Designing a minibinder for a NarL/FixJ family response regulator

The surface this binder covers is a patch of hydrophobic side chains from a helix, two strands and nearby loops, with several aspartates along its border. It belongs to a DNA-binding NarL/FixJ family response regulator from the Rhizobium/Agrobacterium group, and the sequence shown may be just one domain.

Target: MQINDFFYLLEKKILIMDGHEGVCDASKRQFALSGVSIIGPVASVKDVSRAVSFHEPDAVIIDIRADDCDIVEIADRLDNLKIPFVFAAISTNKRDFVREGFNLNGDVAELRKITRALFLNAVSDVIP

Starting binder: PSEIERLEEEAIGNLFAAISRKLEHPGDPEARALYREGLELLADVMKVRKRIRAAGEPDPEAERALRRLEREARAFRRRVQ

Modelled complex:
């Protein structure tokens, strides 16, 4: 593993909201190799809110297909807390669902897009 | 997959793509406003989807709402591309 690709993940805590398929083994392996602690997965916005308060994650990944209509509420809370987050298609299959979006599906290049968006913002730490 | 399921997937996919592009610029107030607009559309799609699946039988009003939301999702994605 090239240390420069994922060095920024060391000791990060990432909360995952996933009500369905779970994170595939390849993604779990890459997180473990990068020194990331995974919180969850949790299945509901209420459980996300509780986990955020209790664990203070460094970032959140929300399954875009989570079956919970309160996603606006959790996004607002994460914004107010300045906790970076993305919506991603969480899958055990490398199917090409959305080329312009985030996919947590076992493909390392897709994982890199997610983790760069969460932690390596081009204007990182800039608050408008 | 049924026609309704296809519409759900198309609406979700278009909104997912648009929302994800705006999340790449989290500090930009204009991008944040578009992100919130997209998120509200997604919440509406999820609400209609939940209603359709809970009904256990055809629900023409909810299906009509889904078709409208699918069109809005496509239009929104074009706006933010």
């Amino acid at each position: 593993m090239q240390i420069n690709d994922f060095f920024y993940l060391l000791e990060k805590k990432i909360l995952i909201m996933d009500g369905h398929e779970g994170v595939c083994d390849a993604s779990k392996r890459q997180f473990a190799l990068s020194g990331v602690s995974i919180i969850g997965p949790v299945a509901s916005v209420k459980d996300v809110s509780r986990a955020v308060s209790f664990h203070e994650p460094d970032a959140v990944i929300i399954d875009i297909r989570a079956d919970d209509c309160d996603i606006v509420e959790i996004a607002d809370r994460l914004d107010n807390l300045k906790i970076p987050f993305v919506f991603a298609a969480i899958s055990t299959n490398k199917r090409d669902f959305v080329r312009e979006g985030f996919n947590l599906n076992g493909d390392v290049a897709e994982l890199r897009k997610i983790t760069r968006a969460l932690f390596l913002n081009a204007v990182s730490d800039v608050i408008p | 997959p049924s026609e309704i399921e296809r519409l759900e997937e198309e609406a979700i996919g278009n909104l997912f793509a648009a929302i994800s592009r705006k999340l790449e610029h989290p500090g930009d107030p204009e991008a944040r406003a578009l992100y919130r607009e997209g998120l509200e559309l997604l919440a509406d799609v999820m609400k209609v989807r939940k209603r359709i699946r809970a009904a256990g039988e055809p629900d023409p009003e909810a299906e009509r709402a889904l078709r409208r939301l699918e069109r809005e999702a496509r239009a929104f994605r074009r706006r933010v591309q």

The binder has 81 residues and meets the target with helices 1 and 2. Every structure and binding effect described here is predicted by computation, not measured. Each trial changes the incumbent, the best design so far, and is compared with it.

1. What does E40V/M46L do to helix 2 of the starting binder? Prediction: The pair ranks better and becomes the incumbent. V40, like the glutamate before it, only grazes the target's V72. M46 brushed the target's I64 and A66, whereas L46 lightly touches A66, D68, C69 and I71. The binder's Y35 also gains a hydrogen bond to the target's D79. Neither change can be credited alone.

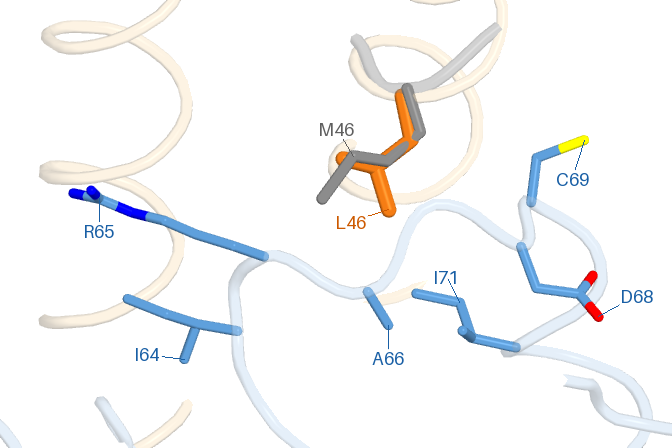
M46L beside target I64, A66, D68, C69 and I71, with the old side chain gray, the new one orange and target residues blue. These views use one predicted model apiece and draw its polar contacts as dashes; the text follows the consensus of the predictions, so the two can differ.

2. How does K22F, in helix 1, fare? Prediction: It is disfavored by the calculation. K22 had no stable contact with the target, yet with phenylalanine there the binder cannot be placed confidently. The contacts offer no explanation.

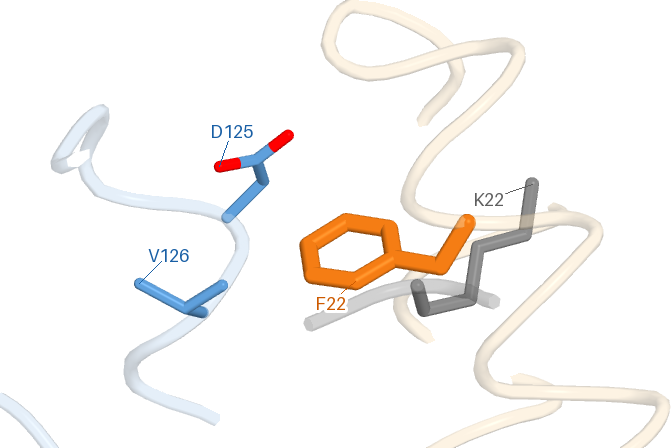
K22F with target D125 and V126.

3. What follows from R36L/L39V in helix 2? Prediction: The pair is expected to be very harmful. R36 formed a salt bridge with the target's D76, and L39 rested against its F87. The variant has no reliable pose. Leucine cannot pair with a carboxylate and valine has less reach than leucine, so either loss could be responsible.

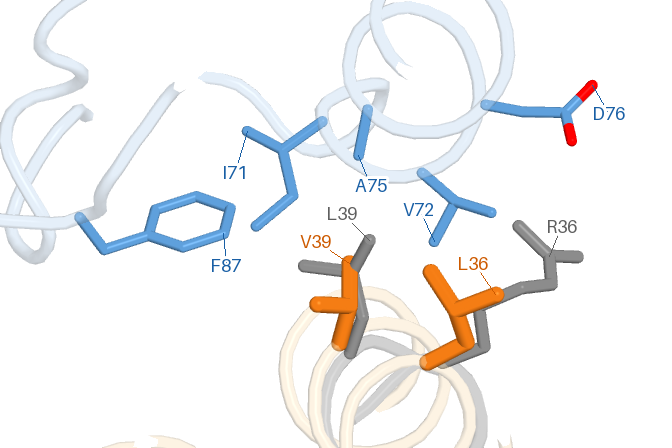
R36L/L39V with target I71, V72, A75, D76 and F87.

4. Does the methyl group removed by A43G matter? Prediction: The glycine variant ranks worse. A43 sat against the target's I71, which G43 hardly reaches. The pose shifts, and the binder loses both the Y35 hydrogen bond to target D79 and the R49 salt bridge to target D67. Lost packing and glycine's low helix propensity are both plausible causes.

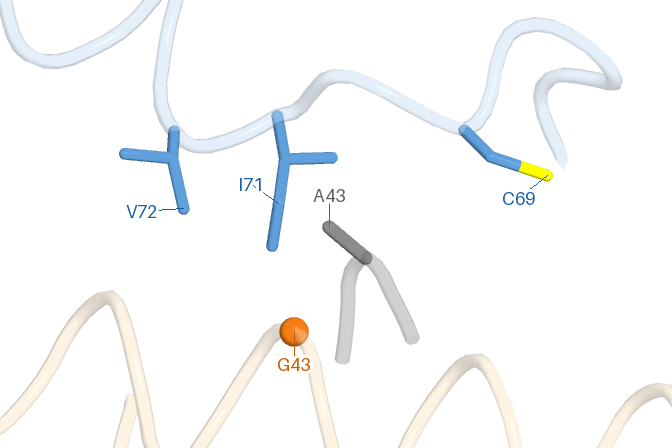
A43G with target C69, I71 and V72.

5. What is the effect of K50H, farther along helix 2? Prediction: It is inferior by the score. K50 just reached the target's D67, while H50 makes no lasting contact, and the same Y35 and R49 interactions disappear. A long, positive side chain probably suits this acidic loop better than a shorter, mostly uncharged one.

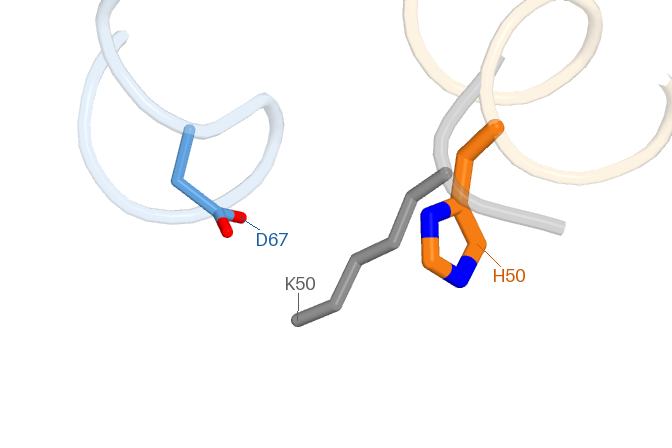
K50H with target D67.

6. What happens with L39T by itself? Prediction: The design ranks far worse. L39 leaned on the target's F87, and with threonine no trustworthy pose emerges. This lone change suggests that a short, partly polar side chain cannot fill leucine's hydrophobic niche. Shortening at 39 may likewise have contributed in trial 3.

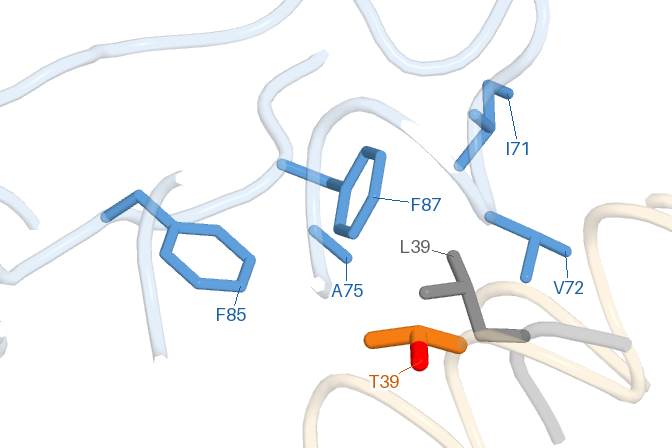
L39T with target I71, V72, A75, F85 and F87.

7. How does F16L/K47H, one change in each helix, compare? Prediction: The calculation disfavors it. F16 nestled among the target's I64, F87, A88, V98, G101 and F102, of which L16 keeps only I64 and V98. K47 lay against the target's C69, which H47 merely skims. The binder's Y35 hydrogen bond and R49 salt bridge also go. Both positions lose packing, so the cost cannot be assigned to one.

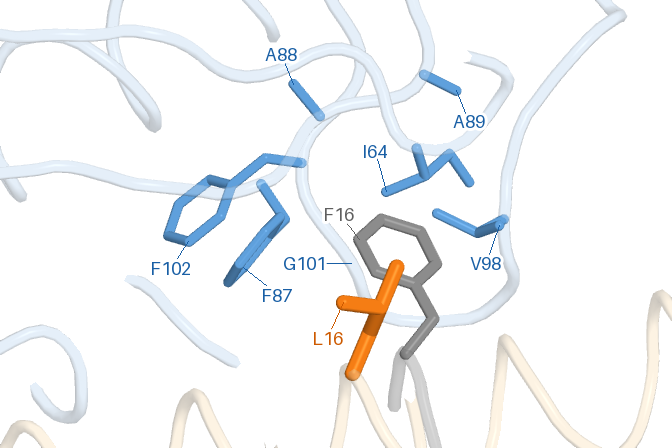
F16L with target I64, F87, A88, A89, V98, G101 and F102.

8. What does L42Y do in helix 2? Prediction: The change is expected to be beneficial and is carried forward. L42 packed against the target's I71. Y42 keeps that contact, adds I64 and hydrogen bonds to the I64 backbone, which may anchor the loop. The binder's I12 now meets target I64, and L23 replaces S20 against target F102. The binder's Y35 lets go of target D79 and F85, so those contacts appear dispensable.

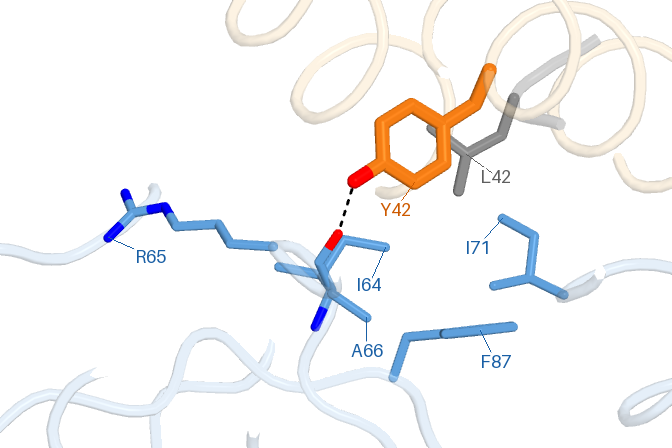
L42Y with target I64, R65, A66, I71 and F87.

9. What comes of E9K/L15I in helix 1? Prediction: The pair ranks worse. E9 was in slight contact with the target's R65, and K9 has no steady partner. I15 presses on the target's I64, which L15 only brushed. The binder's Y35 and V40 gain packing, but L39 loses target I71 and V72. That loss or a positive charge near R65 could be the cause, and the two changes are not separated.

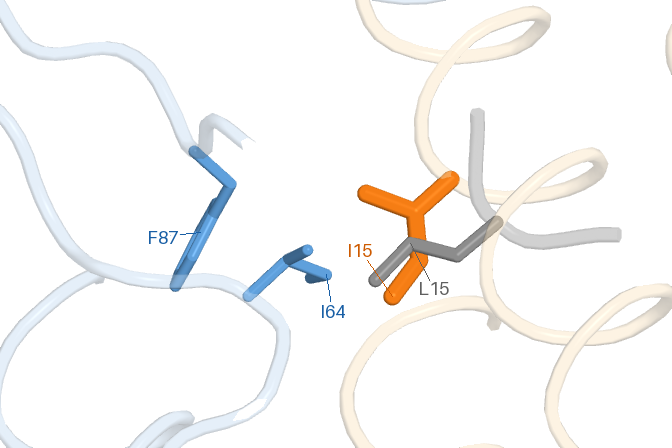
L15I with target I64 and F87.

10. Does V40Y make a difference? Prediction: It is neutral by the calculation, so the incumbent keeps V40. Tyrosine settles against the target's V72, which valine scarcely touched. An added contact at this position evidently need not improve the ranking.

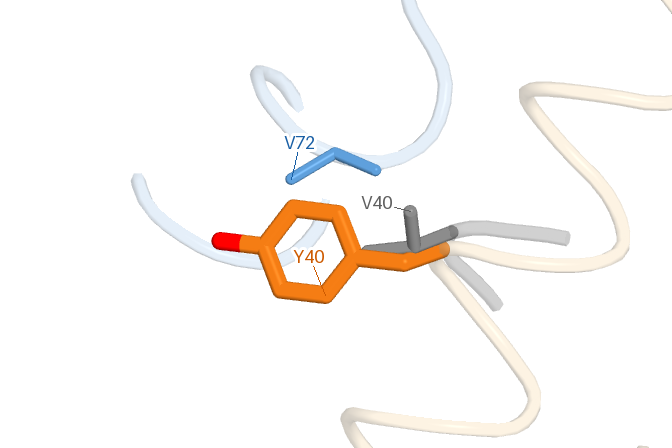
V40Y with target V72.

11. How is I12F received in helix 1? Prediction: The variant is inferior by the score. I12 lay against the target's I64, while F12 also reaches F87, V98 and G101. The pose moves, and the binder's F16 is parted from target I64, F87 and V98. The new ring seems to compete for the site F16 occupied, and fresh contacts by the binder's L15, F16 and L23 do not compensate.

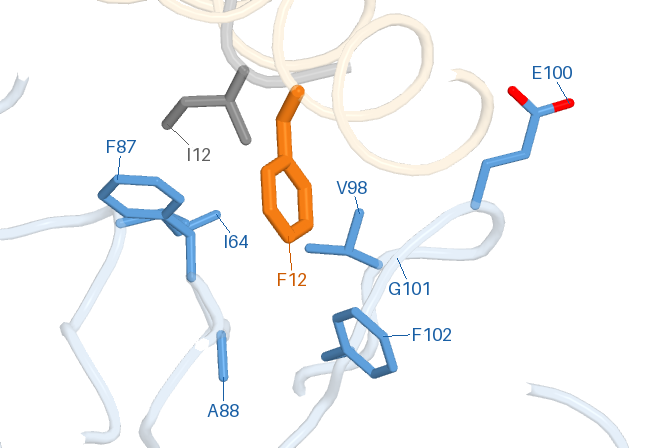
I12F with target I64, F87, A88, V98, E100, G101 and F102.

12. What does removing a hydroxyl, through Y42F, do? Prediction: It is computed to be strongly deleterious. F42 still contacts the target's I64 and I71 and adds F87, but it cannot hydrogen bond to the I64 backbone. Packing rearranges elsewhere too, with the binder's L39 leaving target V72. An aromatic ring here apparently needs the polar anchor to be worth its bulk.

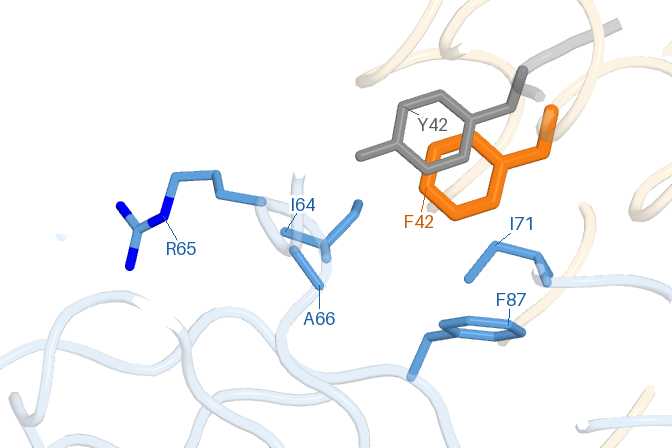
Y42F with target I64, R65, A66, I71 and F87.

13. Where does F16Q rank? Prediction: It ranks far worse. F16 packed among the target's I64, F87, V98 and G101, whereas Q16 rests only on G101 and F102. A polar amide is probably a poor substitute for a broad ring in this hydrophobic hollow.

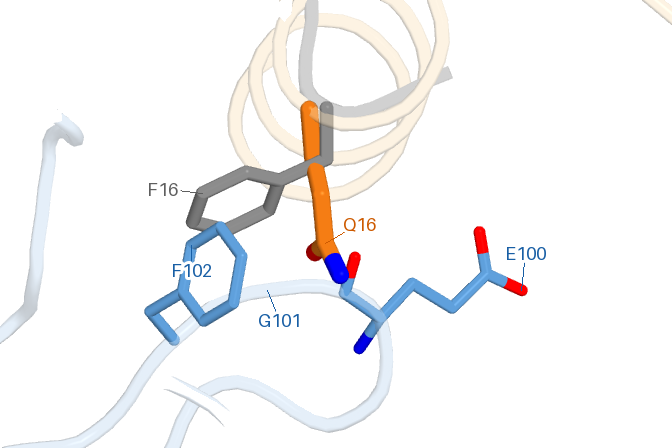
F16Q with target E100, G101 and F102, the old binder laid onto the new pose.

14. What about F16L/I19A, both in helix 1? Prediction: The pair is heavily disfavored by the calculation. L16 gives up phenylalanine's packing and only grazes the target's E100 and G101. I19 lightly touched the target's F87 and F102, and A19 holds no contact. The result fits a need for bulk at 16, although leucine is never tested there alone.

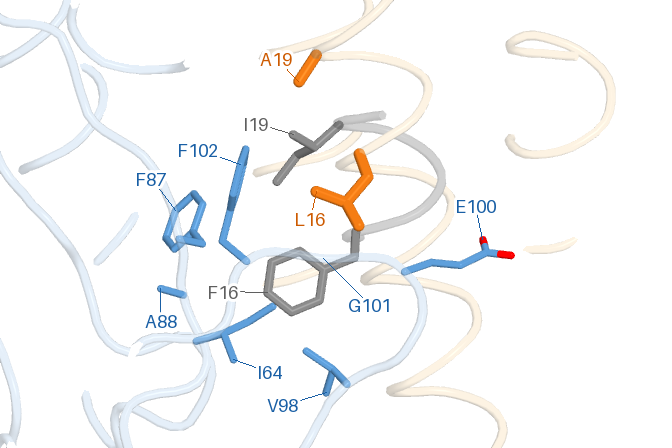
F16L/I19A with target I64, F87, A88, V98, E100, G101 and F102.

15. How does L46K fare beside the target's loop? Prediction: It is superior by the score and becomes the incumbent. L46 packed against the target's C69. K46 retains that, adds I71 and hydrogen bonds to the backbone of A66. Lysine plausibly serves twice, its hydrocarbon stem packing while its amino group meets a carbonyl in an acidic loop.

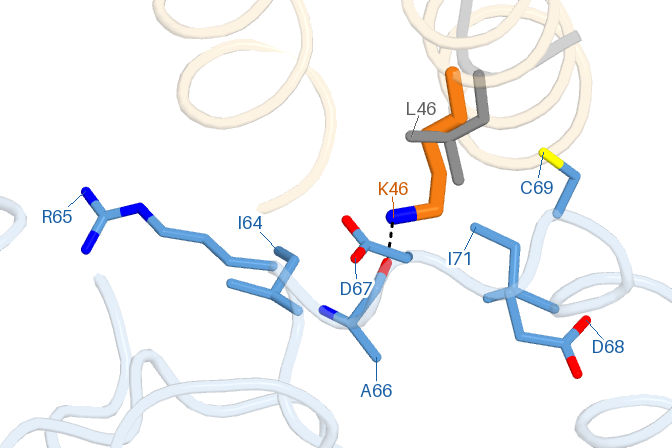
L46K with target I64, R65, A66, D67, D68, C69 and I71.

16. What does A43G do now that Y42 and K46 are present? Prediction: The change is expected to be harmful here too. Alanine's packing against the target's I71 gives way to faint contacts with C69, I71 and V72. The binder's K46 loses target I71, and R32 loses its salt bridge to target D79. Similar results in two backgrounds suggest that the methyl group helps seat helix 2.

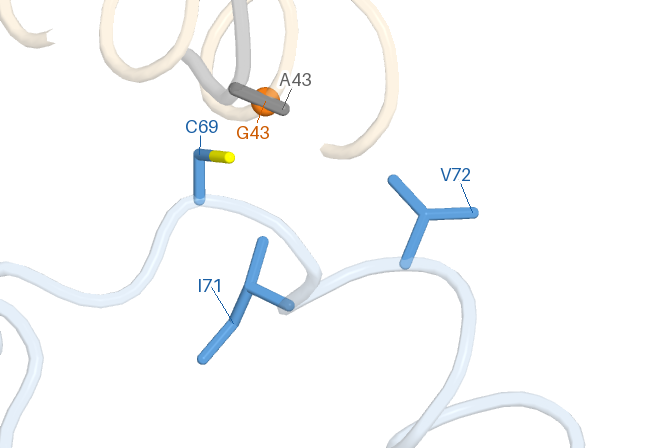
A43G with target C69, I71 and V72.

17. What results from I19L/K46Q? Prediction: The design ranks much worse. L19 packs against the target's V86 and F102, where I19 only skimmed F87 and F102. Q46 loses lysine's hydrogen bond and packing, barely reaching the target's I64 and A66. The pose shifts, drawing the binder's F16 away from target I64, F87 and V98 toward E100 and K113. Either change might drive this movement.

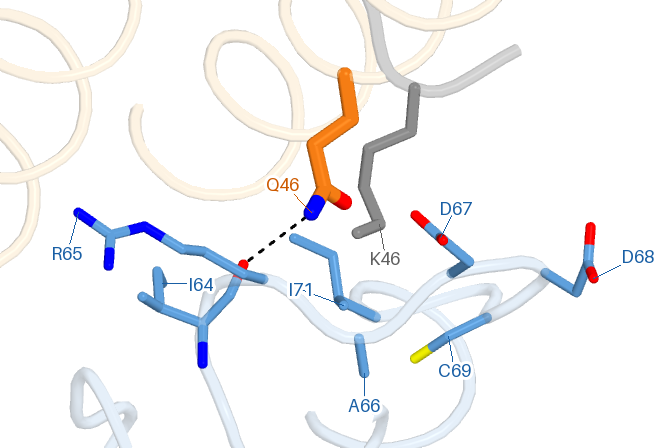
K46Q with target I64, R65, A66, D67, D68, C69 and I71.

18. How does Y42V compare? Prediction: Valine is favored by the calculation and is kept. It packs against the target's I64 and I71 without tyrosine's hydrogen bond. The binder's K46 now bonds to the I64 backbone, while L15 gains packing on target I64 and R49 on target D67. A compact side chain may leave room for lysine, absent in trial 12, to take over the hydroxyl's role.

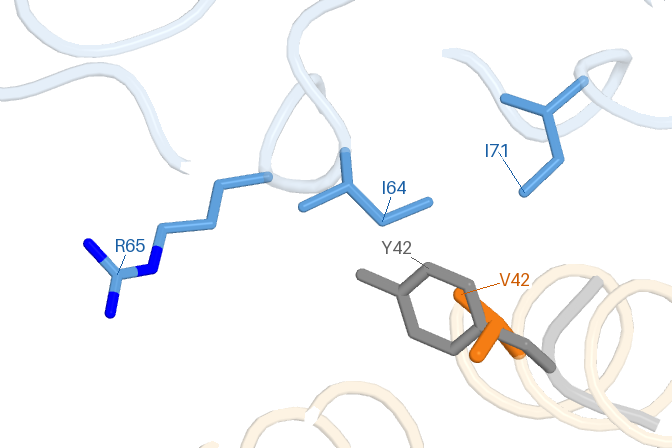
Y42V with target I64, R65 and I71.

The best design overall comes from trial 18. It differs from the start by E40V/L42V/M46K, ranks far better and has a confidently predicted interface.

Final binder: PSEIERLEEEAIGNLFAAISRKLEHPGDPEARALYREGLVLVADVKKVRKRIRAAGEPDPEAERALRRLEREARAFRRRVQ

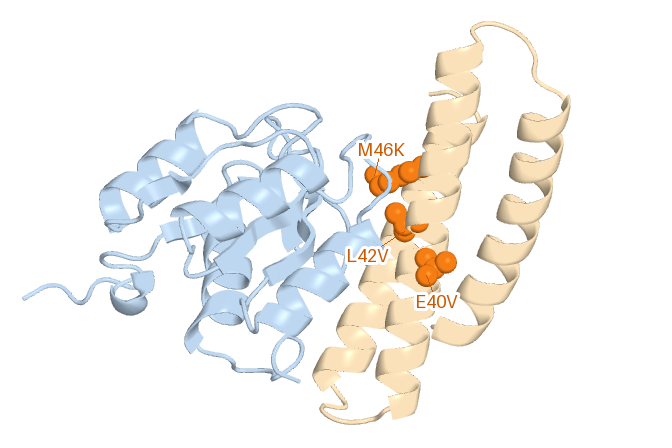
The whole final complex, with the target pale blue, the binder pale orange and the side chains that differ from the start as orange spheres.

What does this target want from a binder? The predictions favor a hydrophobic center built on phenylalanine at binder position 16, set among target I64, F87, A88, V98 and G101, and leucine at 39, against target I71, V72 and F87. The binder's I12 and L15 help cover target I64, and A43 fits against target I71. At 46 the favored residue is lysine, bonding to the backbone of target I64 and A66. With that lysine present, valine at 42 ranks above tyrosine.

Around this center, the modelled interface pairs opposite charges: binder E9 with target R65, R32 with D79, R36 with D76, and both R49 and R53 with D67. None of these is changed alone, so their individual worth is uncertain. Binder position 40 accepts valine or tyrosine about equally.

The predictions argue against smaller or polar side chains at binder positions 16 and 39, glycine at 43, histidine at 50, and phenylalanine at 12, 22 or 42. Added contacts are a poor guide when they displace F16 from its hollow.